Interface edits in a nanobody designed against a Paenibacillus acyltransferase

Target acyltransferase: MTAKWKRKIAGSIKRFLDYYTKDQTMDDKIAKLRKSGMTIGSNVFIYDSMFDAVYPWLITIGNHCTLTRTEILTHDDSLVLINGRRYVAPVNIGDYVFIGRGSIIMPGVTIGSRVIVGSGSIVTKDVADGSVVAGNPAKVIGTVDDVVRKREAGNQLIPYRMKSNLVENDEDEAIAMFVRSWKESNYKSWDLKAN

Starting nanobody (VHH): QVQLQESGGGLVQPGGSLRLSCAASGSTSSIITMGWYRQVPGKERELVATINSKGFTNFADSARGRFTISRGNAKNTVYLQMNNLKPEDTAVYYCWSKSLSPDGYQTWGQGTQVTVSS

Predicted starting complex, target first:
């Protein structure tokens, strides 16, 4: 068996193992995270996110949260070679928090409730209730209420329900959910040239 | 080690109020979050409310707007004020704490019965 064929077989085995060990529902994913020691409330959706594997019990996530490709860190070794000590600190996320894709939450941060963290943000300080933050380091750029008001005034919102299914058939369900939401909306800024 | 002592449970009519207290003792400087869970027989414990050392809070949907949670200033005591109680709030209420220490990072109180009946 040549080295090329050995790599091909190993790749197939890896894909097989990944499929059978992958969580099939959000409920299964959340249950595993809770079992690792994390505190996670109800109606939480976690997509492609990474959590500190060494101190998972230091992470608390409230209710009605969405984390999108988020990294949560509860330790920092930046001083270990200087003084032989590790920084360890909890992360607390409140209720009704949305964390945009590619954001990092640093050790010791508390995020309040009704918060939006913009995509690609590095959150280094606590975030007060009702805030919208973005950037590196993340800064307050507004309030959730202002964002709601702006989008409603523009008729840019449709009804939507977060999905718990993680398997491949999600595209068909997403289309069905979009069609239902579209029929229930008063979305006026969409220019459907085909009509 | 952390020990938790609950008080304040009892029987109350619908629409009434109760205040639960929980005092923490022992290695209390390691506590990062305290809160309350409740359990109906035959069901898993469910989170009701939490408060962290900075005063940030979380609430279950069933509790939000009716319950408040607070912490004493220098004391490791947590209070759950339960208002407008409903029959579905009937459960054993457990004080809960989470600490930095990996050994026993969770601590539970003994539980206090809250019964809401007409």
């Amino acid at each position: 068996m040549t080295a090329k064929w050995k790599r091909k077989i190993a790749g197939s085995i890896k894909r097989f193992l990944d499929y059978y060990t992958k969580d099939q529902t959000m409920d299964d994913k959340i249950a595993k995270l809770r079992k690792s020691g994390m505190t996670i409330g109800s109606n939480v959706f976690i997509y492609d996110s990474m959590f500190d594997a060494v101190y998972p019990w230091l992470i608390t996530i409230g209710n009605h949260c969405t984390l999108t490709r988020t990294e949560i860190l509860t330790h920092d070794d930046s001083l270990v070679l200087i003084n032989g000590r590790r920084y360890v600190a909890p992360v607390n996320i409140g209720d009704y928090v949305f964390i945009g894709r590619g954001s990092i939450i640093m050790p010791g941060v508390t995020i309040g409730s009704r918060v939006i963290v913009g995509s690609g943000s590095i959150v280094t300080k606590d975030v007060a209730d009702g805030s919208v933050v973005a950037g590196n380091p993340a800064k307050v750029i507004g309030t959730v209420d202002d964002v709601v008001r702006k989008r409603e005034a523009g008729n840019q919102l449709i009804p939507y329900r977060m999905k718990s299914n993680l398997v491949e058939n999600d595209e068909d369900e997403a289309i069905a959910m979009f069609v239902r939401s579209w029929k229930e909306s008063n979305y006026k800024s969409w220019d459907l040239k085909a009509n | 080690q952390v020990q938790l002592q609950e008080s304040g449970g009892g029987l109350v009519q619908p629409g009434g109020s109760l205040r639960l207290s929980c005092a923490a003792s022992g290695s209390t400087s390691s506590i990062i979050t305290m809160g309350w869970y409740r359990q109906v027989p035959g069901k898993e414990r469910e989170l009701v409310a939490t408060i962290n050392s900075k005063g940030f809070t979380n609430f279950a949907d069933s509790a939000r707007g009716r319950f408040t949670i607070s912490r004493g200033n220098a004391k490791n005591t947590v209070y759950l004020q339960m208002n407008n109680l409903k029959p579905e709030d009937t459960a054993v209420y457990y004080c809960w704490s989470k600490s930095l220490s990996p050994d026993g990072y969770q601590t539970w109180g003994q539980g206090t019965q809250v019964t809401v009946s007409s």

The site on the target ran from a helical patch at Trp57 and Leu58, across strands bearing Thr39, Thr60 and Asn92, to loops containing Gly62, Gly94, Asp95, Thr110 and Asp126. The nanobody's CDR1 and CDR3 loops met the helical side, while CDR2 lay along the target's loops. Residues are numbered sequentially along each chain, not by an antibody scheme. Every structure and binding outcome was predicted, and nothing was measured.

1. The mutant combining N52Q and N58W in CDR2 ranked far worse than the starting design. Binder Asn52 had hydrogen-bonded to target Thr110, while binder Asn58 lay against target Gly62, Gly94 and Asp95, bonding to Asp95 and the backbone of Ile93 and Gly94. The mutant could not be placed reliably on the target. Tryptophan may have been too bulky here, but neither edit was isolated.

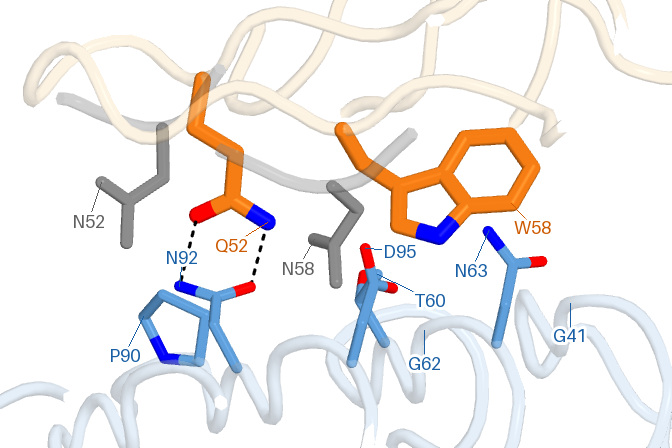
N58W and N52Q, with old side chains in gray, new ones in orange and target residues, including Gly62, Asn92 and Asp95, in blue. Throughout, dashed lines are the polar contacts of just the one model drawn; some don't hold up in repeat predictions, and the text doesn't count them.

2. P102E, in CDR3, greatly reduced predicted binding. The proline had rested on target Trp57, whereas glutamate met target Tyr55. Binder Asp61 gained a hydrogen bond to target Ser42, but CDR2 lost contacts with target Thr110, Ile111 and Asp126, suggesting that removing the rigid proline shifted the whole nanobody.

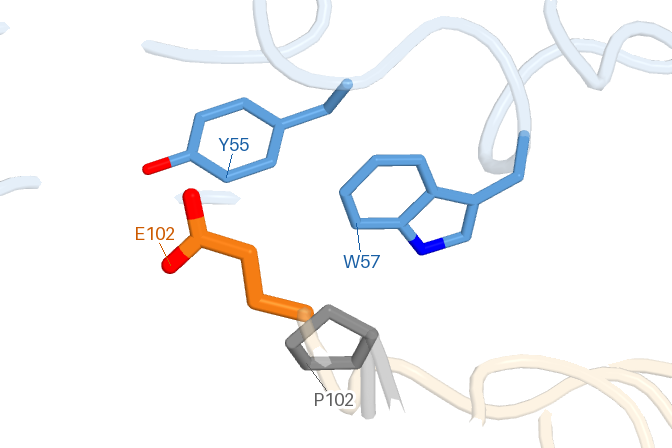
P102E beside target Tyr55 and Trp57.

3. N58Q with Y105F was disfavored by the calculation. Phenylalanine preserved the CDR3 tyrosine's packing against target Gly37 and Trp57. The longer glutamine, however, retained only the hydrogen bond to the backbone of target Ile93, making it the likelier cause. Contacts with target Leu58, Thr110 and Asp126 also lapsed.

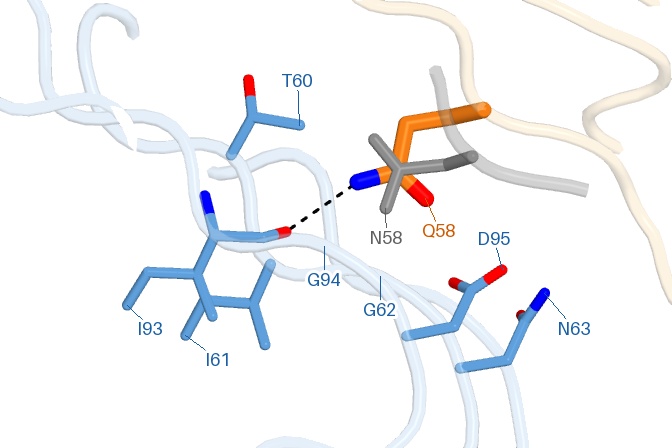
N58Q near target Gly62, Ile93, Gly94 and Asp95.

4. F59I and S99E together were predicted to be strongly deleterious. Both original residues had bonded through their backbones. Binder Ile59 kept the bond to target Asn63 but not to Asp95, and binder Glu99 only grazed target Trp57. Their binder neighbors Asn58 and Leu100 lost hydrogen bonds too, suggesting that the new side chains displaced the main chain.

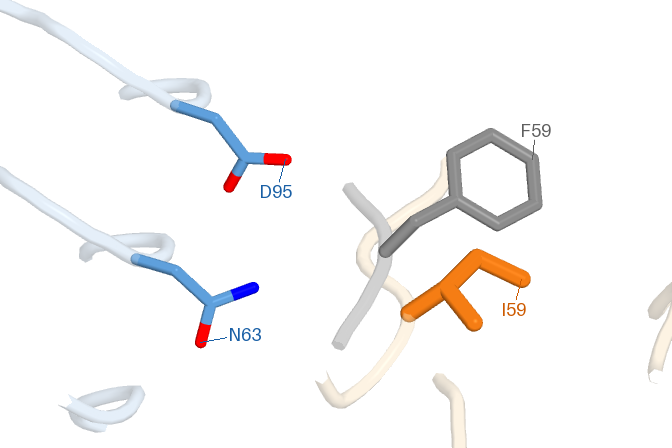
F59I with target Asn63 and Asp95.

5. The predicted effect of F56W with F59Y was negative. In CDR2, tryptophan kept contact with target Thr110 and Gly112 but lost Ile111. Tyrosine, like isoleucine before it, lost the backbone hydrogen bond to target Asp95, and binder Asn58 and Leu100 again lost bonds. The larger aromatics found no new partners.

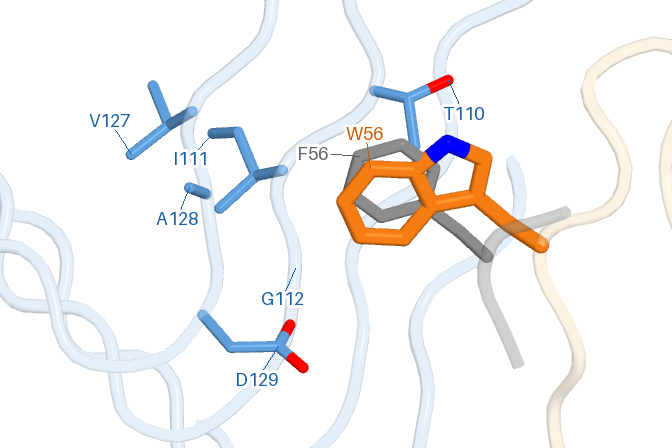
F56W beside target Thr110, Ile111 and Gly112.

6. The mutant carrying N52T, L100W and Y105P ranked far worse and yielded no dependable complex. The replaced residues had supplied hydrogen bonds to target Thr110 and Trp57 and packing against Gly37, Trp57 and Leu58. Proline may have distorted CDR3, although the three effects could not be separated.

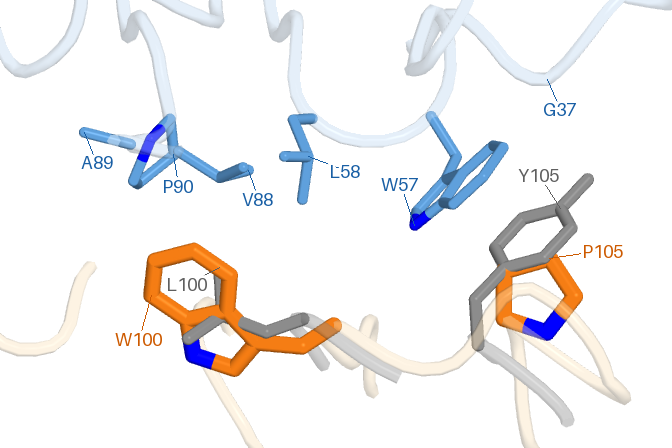
L100W and Y105P near target Gly37, Trp57, Leu58 and Pro90.

7. T33N, in CDR1, improved predicted binding, and this mutant replaced the starting sequence as the best design so far. Threonine had scarcely reached target Thr60 and Asn92, whereas asparagine hydrogen-bonded to both. Its amide, which can donate and accept hydrogen bonds, apparently suited these polar strand residues well enough to outweigh lost packing at target Ile111 and Gly37.

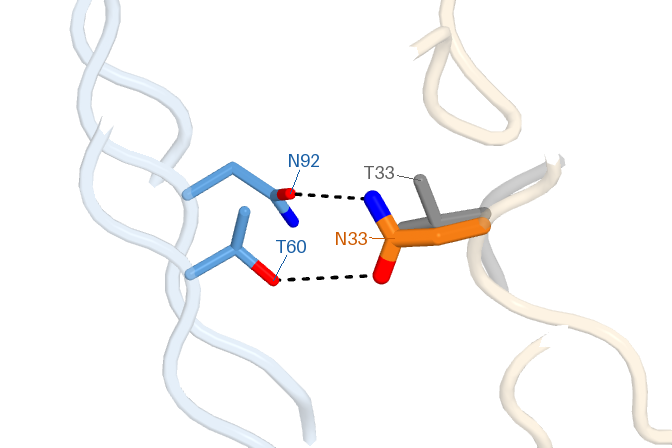
T33N with target Thr60 and Asn92.

8. Predicted binding was reduced by N33T, S99N and G104N together. Reverting to threonine removed both new hydrogen bonds, a plausible cause given the preceding mutant. Binder Asn99 also lacked the backbone bond to target Trp57, and binder Trp96 left target Thr39. Binder position 104 made no persistent contact with either side chain.

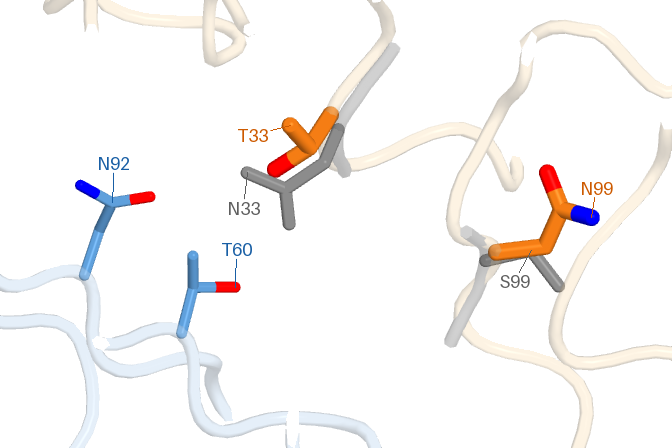
S99N and N33T, shown with target Thr60 and Asn92.

9. The single CDR1 edit I32V ranked worse. Isoleucine had spanned target Leu58 and Pro90, but valine, one carbon smaller, reached only Pro90. Several CDR2 contacts rearranged as well. This hydrophobic patch appeared to need a side chain large enough to cover both residues.

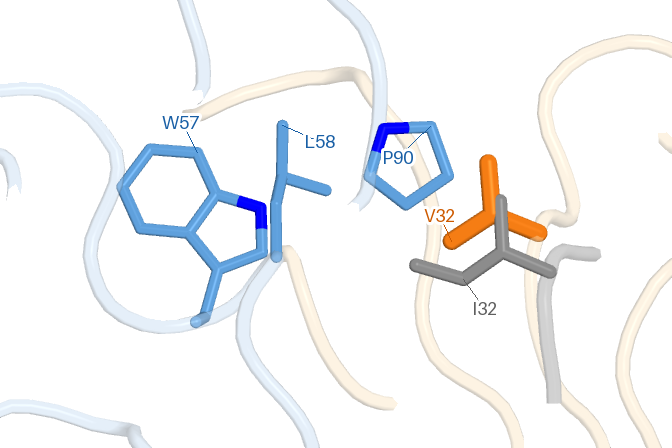
I32V beside target Trp57, Leu58 and Pro90.

10. The calculation strongly disfavored I32P with N58F and found no reliable binding geometry. Proline may have given up the packing against target Leu58 and Pro90, while phenylalanine may have crowded the target backbone at Gly62 and Gly94. Either could have been responsible.

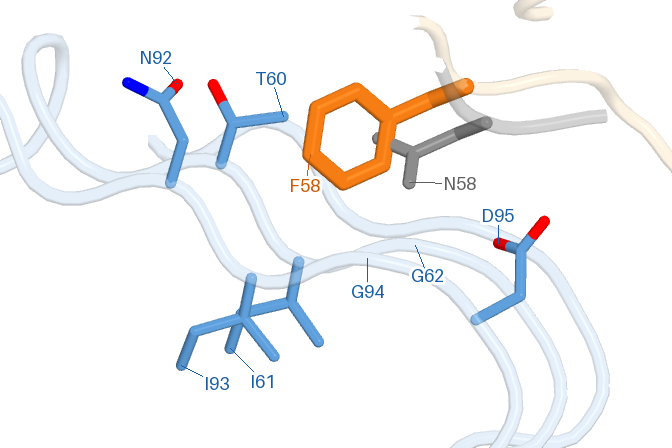
N58F near target Gly62, Gly94 and Asp95.

11. I32F, F56A and N58I were jointly predicted to be beneficial and joined T33N in the best design so far. Binder Phe32 reached target Trp57 as well as Leu58 and Pro90. Binder Ile58 maintained the packing against target Gly62, Gly94 and Asp95, while binder Ala56 only brushed target Asn92 and Thr110. Binder Lys98 traded hydrogen bonds to target Ile59 and Thr60 for one to Gly37, and binder Leu100 lost its backbone bond. Wider hydrophobic coverage may have helped, but no edit could be credited individually.

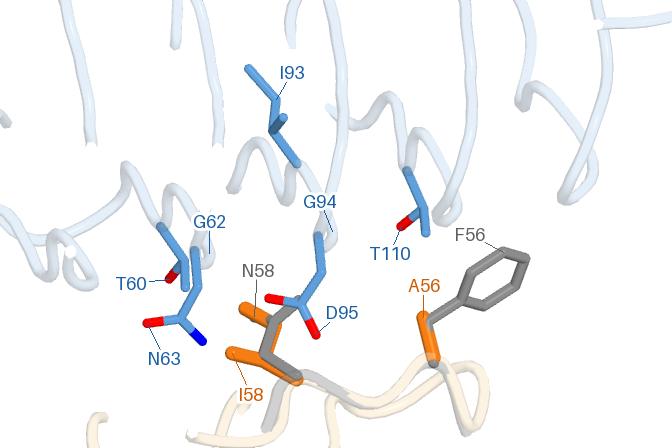
N58I and F56A with target Gly62, Gly94, Asp95 and Thr110.

12. N52G, L100W and P102G had a large negative predicted effect. Binder Trp100 added packing against target Val88, Ala89 and Pro90 and a backbone bond to Trp57. However, binder Gly52 lost contact with target Asn92 and Thr110, and binder Ser99 lost its bond to target Trp57. These losses, perhaps with extra flexibility from two glycines, seemed to outweigh the gains.

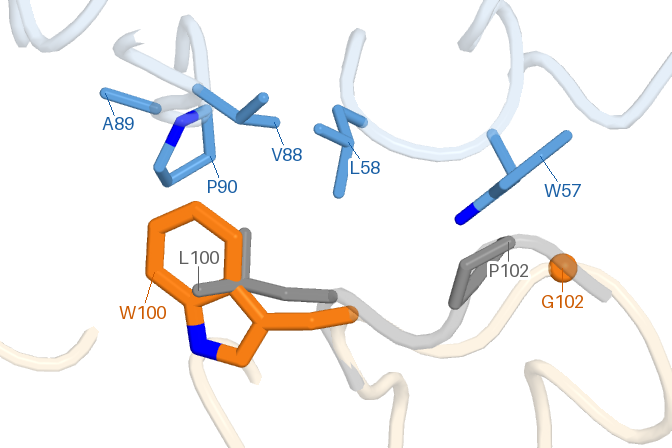
L100W and P102G near target Trp57, Leu58, Val88 and Pro90.

13. K54M alone sharply reduced predicted binding, leaving no trustworthy model of the complex. The CDR2 lysine had formed a salt bridge with target Asp126 and a hydrogen bond to the backbone of target Gly108. Methionine offers similar bulk without the charged amino group, so these polar interactions probably anchored the loop.

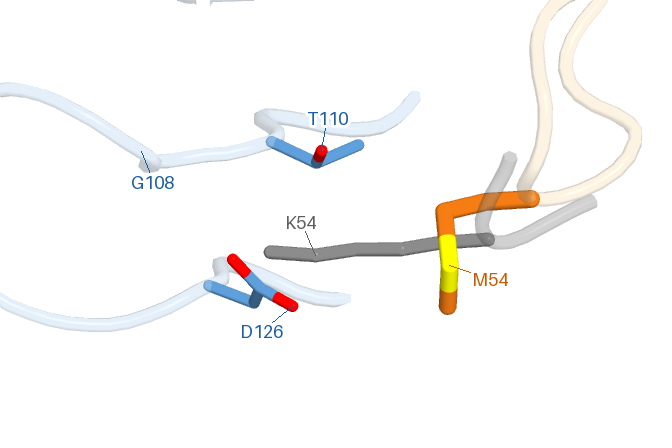
K54M with target Gly108, Thr110 and Asp126.

14. The S53I and S99N mutant ranked better and became the best design so far. Binder position 53 had no lasting target contact before or after, and binder Asn99 kept serine's backbone hydrogen bond to target Trp57. The contacts did not explain the gain.

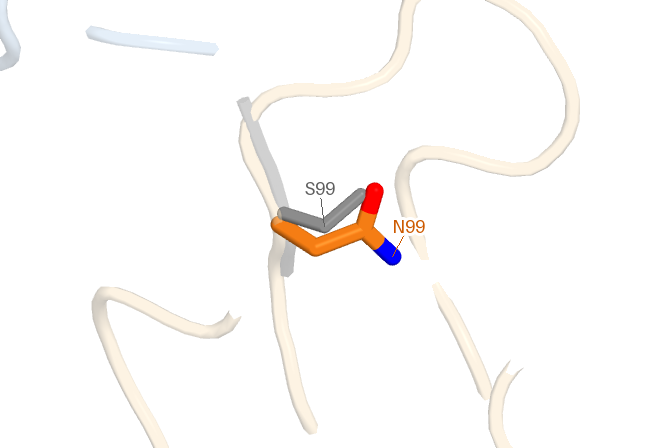
S99N, with no target residue near enough to be drawn.

15. Combining F32V, L100Y and Y105W was predicted to be highly deleterious. Valine lost target Trp57 and Leu58, again retaining only Pro90. Tyrosine added contacts with target Trp57, Val88 and Pro90, and tryptophan preserved the packing against Gly37 and Trp57. Binder Lys98 reverted to its earlier partners, and CDR2 lost contacts with target Asp95. The earlier I32V result made valine a likely contributor.

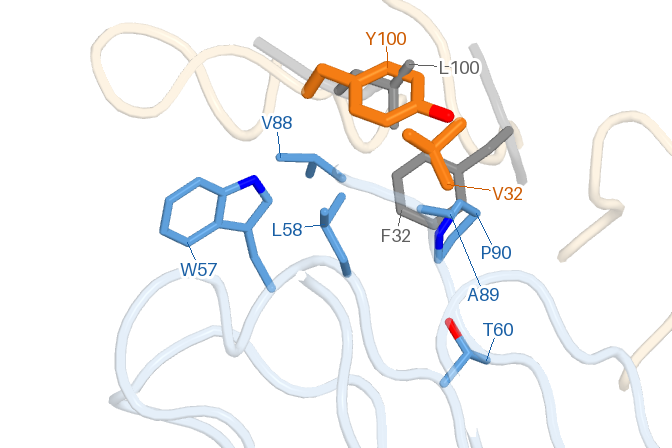
L100Y and F32V beside target Trp57, Leu58, Val88 and Pro90.

16. The mutant with F32I, I58L and D103G ranked far worse, and its placement on the target was uncertain. Binder Asp103 had made no stable contact, whereas Phe32 and Ile58 had covered the target's hydrophobic patch and glycine-bearing loops, respectively. Loss of the ring, altered branching or a looser CDR3 could each have contributed.

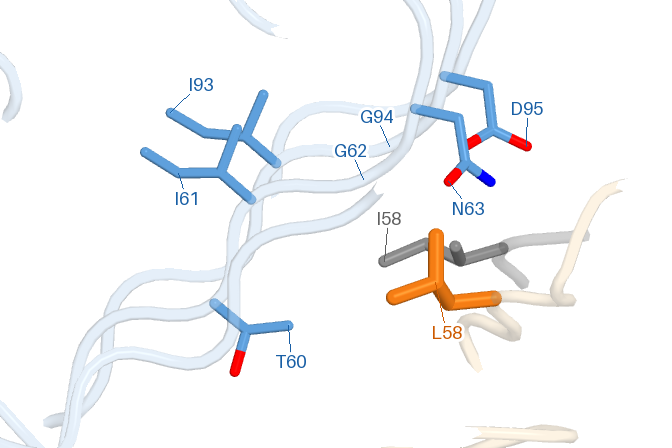
I58L near target Gly62, Gly94 and Asp95.

The best design overall was mutant 14, which carried I32F, T33N, S53I, F56A, N58I and S99N. It ranked far better than the starting design, and its interface was predicted with confidence.

Final nanobody: QVQLQESGGGLVQPGGSLRLSCAASGSTSSIFNMGWYRQVPGKERELVATINIKGATIFADSARGRFTISRGNAKNTVYLQMNNLKPEDTAVYYCWSKNLSPDGYQTWGQGTQVTVSS

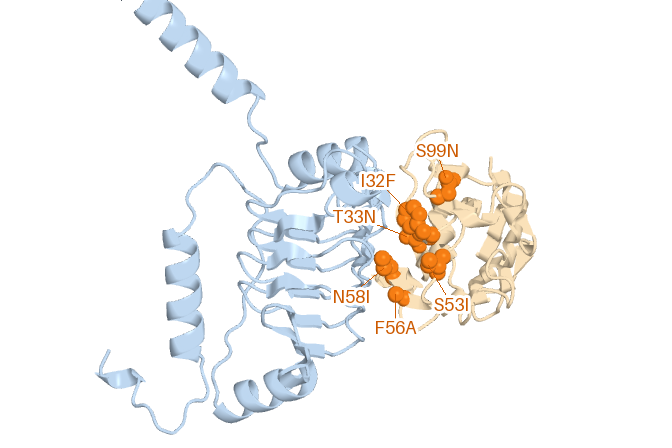
The final complex, with the target in pale blue, the binder in pale orange and side chains differing from the start as orange spheres.

Against this target, the predictions favored a large hydrophobic residue at binder position 32, with phenylalanine covering target Trp57, Leu58 and Pro90. They also favored asparagine at 33 to hydrogen-bond with target Thr60, and lysine at 54 to pair with target Asp126. Single edits supported the importance of these three positions and of proline at 102, beside target Trp57.

Combined edits argued less directly for binder Asn52 at target Thr110, binder Ile58 against the target's glycines, and backbone hydrogen bonds from binder positions 59 and 99. Binder Trp96, Lys98, Leu100 and Tyr105 completed the contacts around target Thr39, Trp57 and Leu58, and no aromatic was required at binder position 56. The calculation disfavored valine at 32, loss of the charge at 54 and glutamate at 102. It also disfavored every combination that replaced binder Asn52 or Phe59 or placed an aromatic at 58 or 100, even when the larger side chain gained contacts.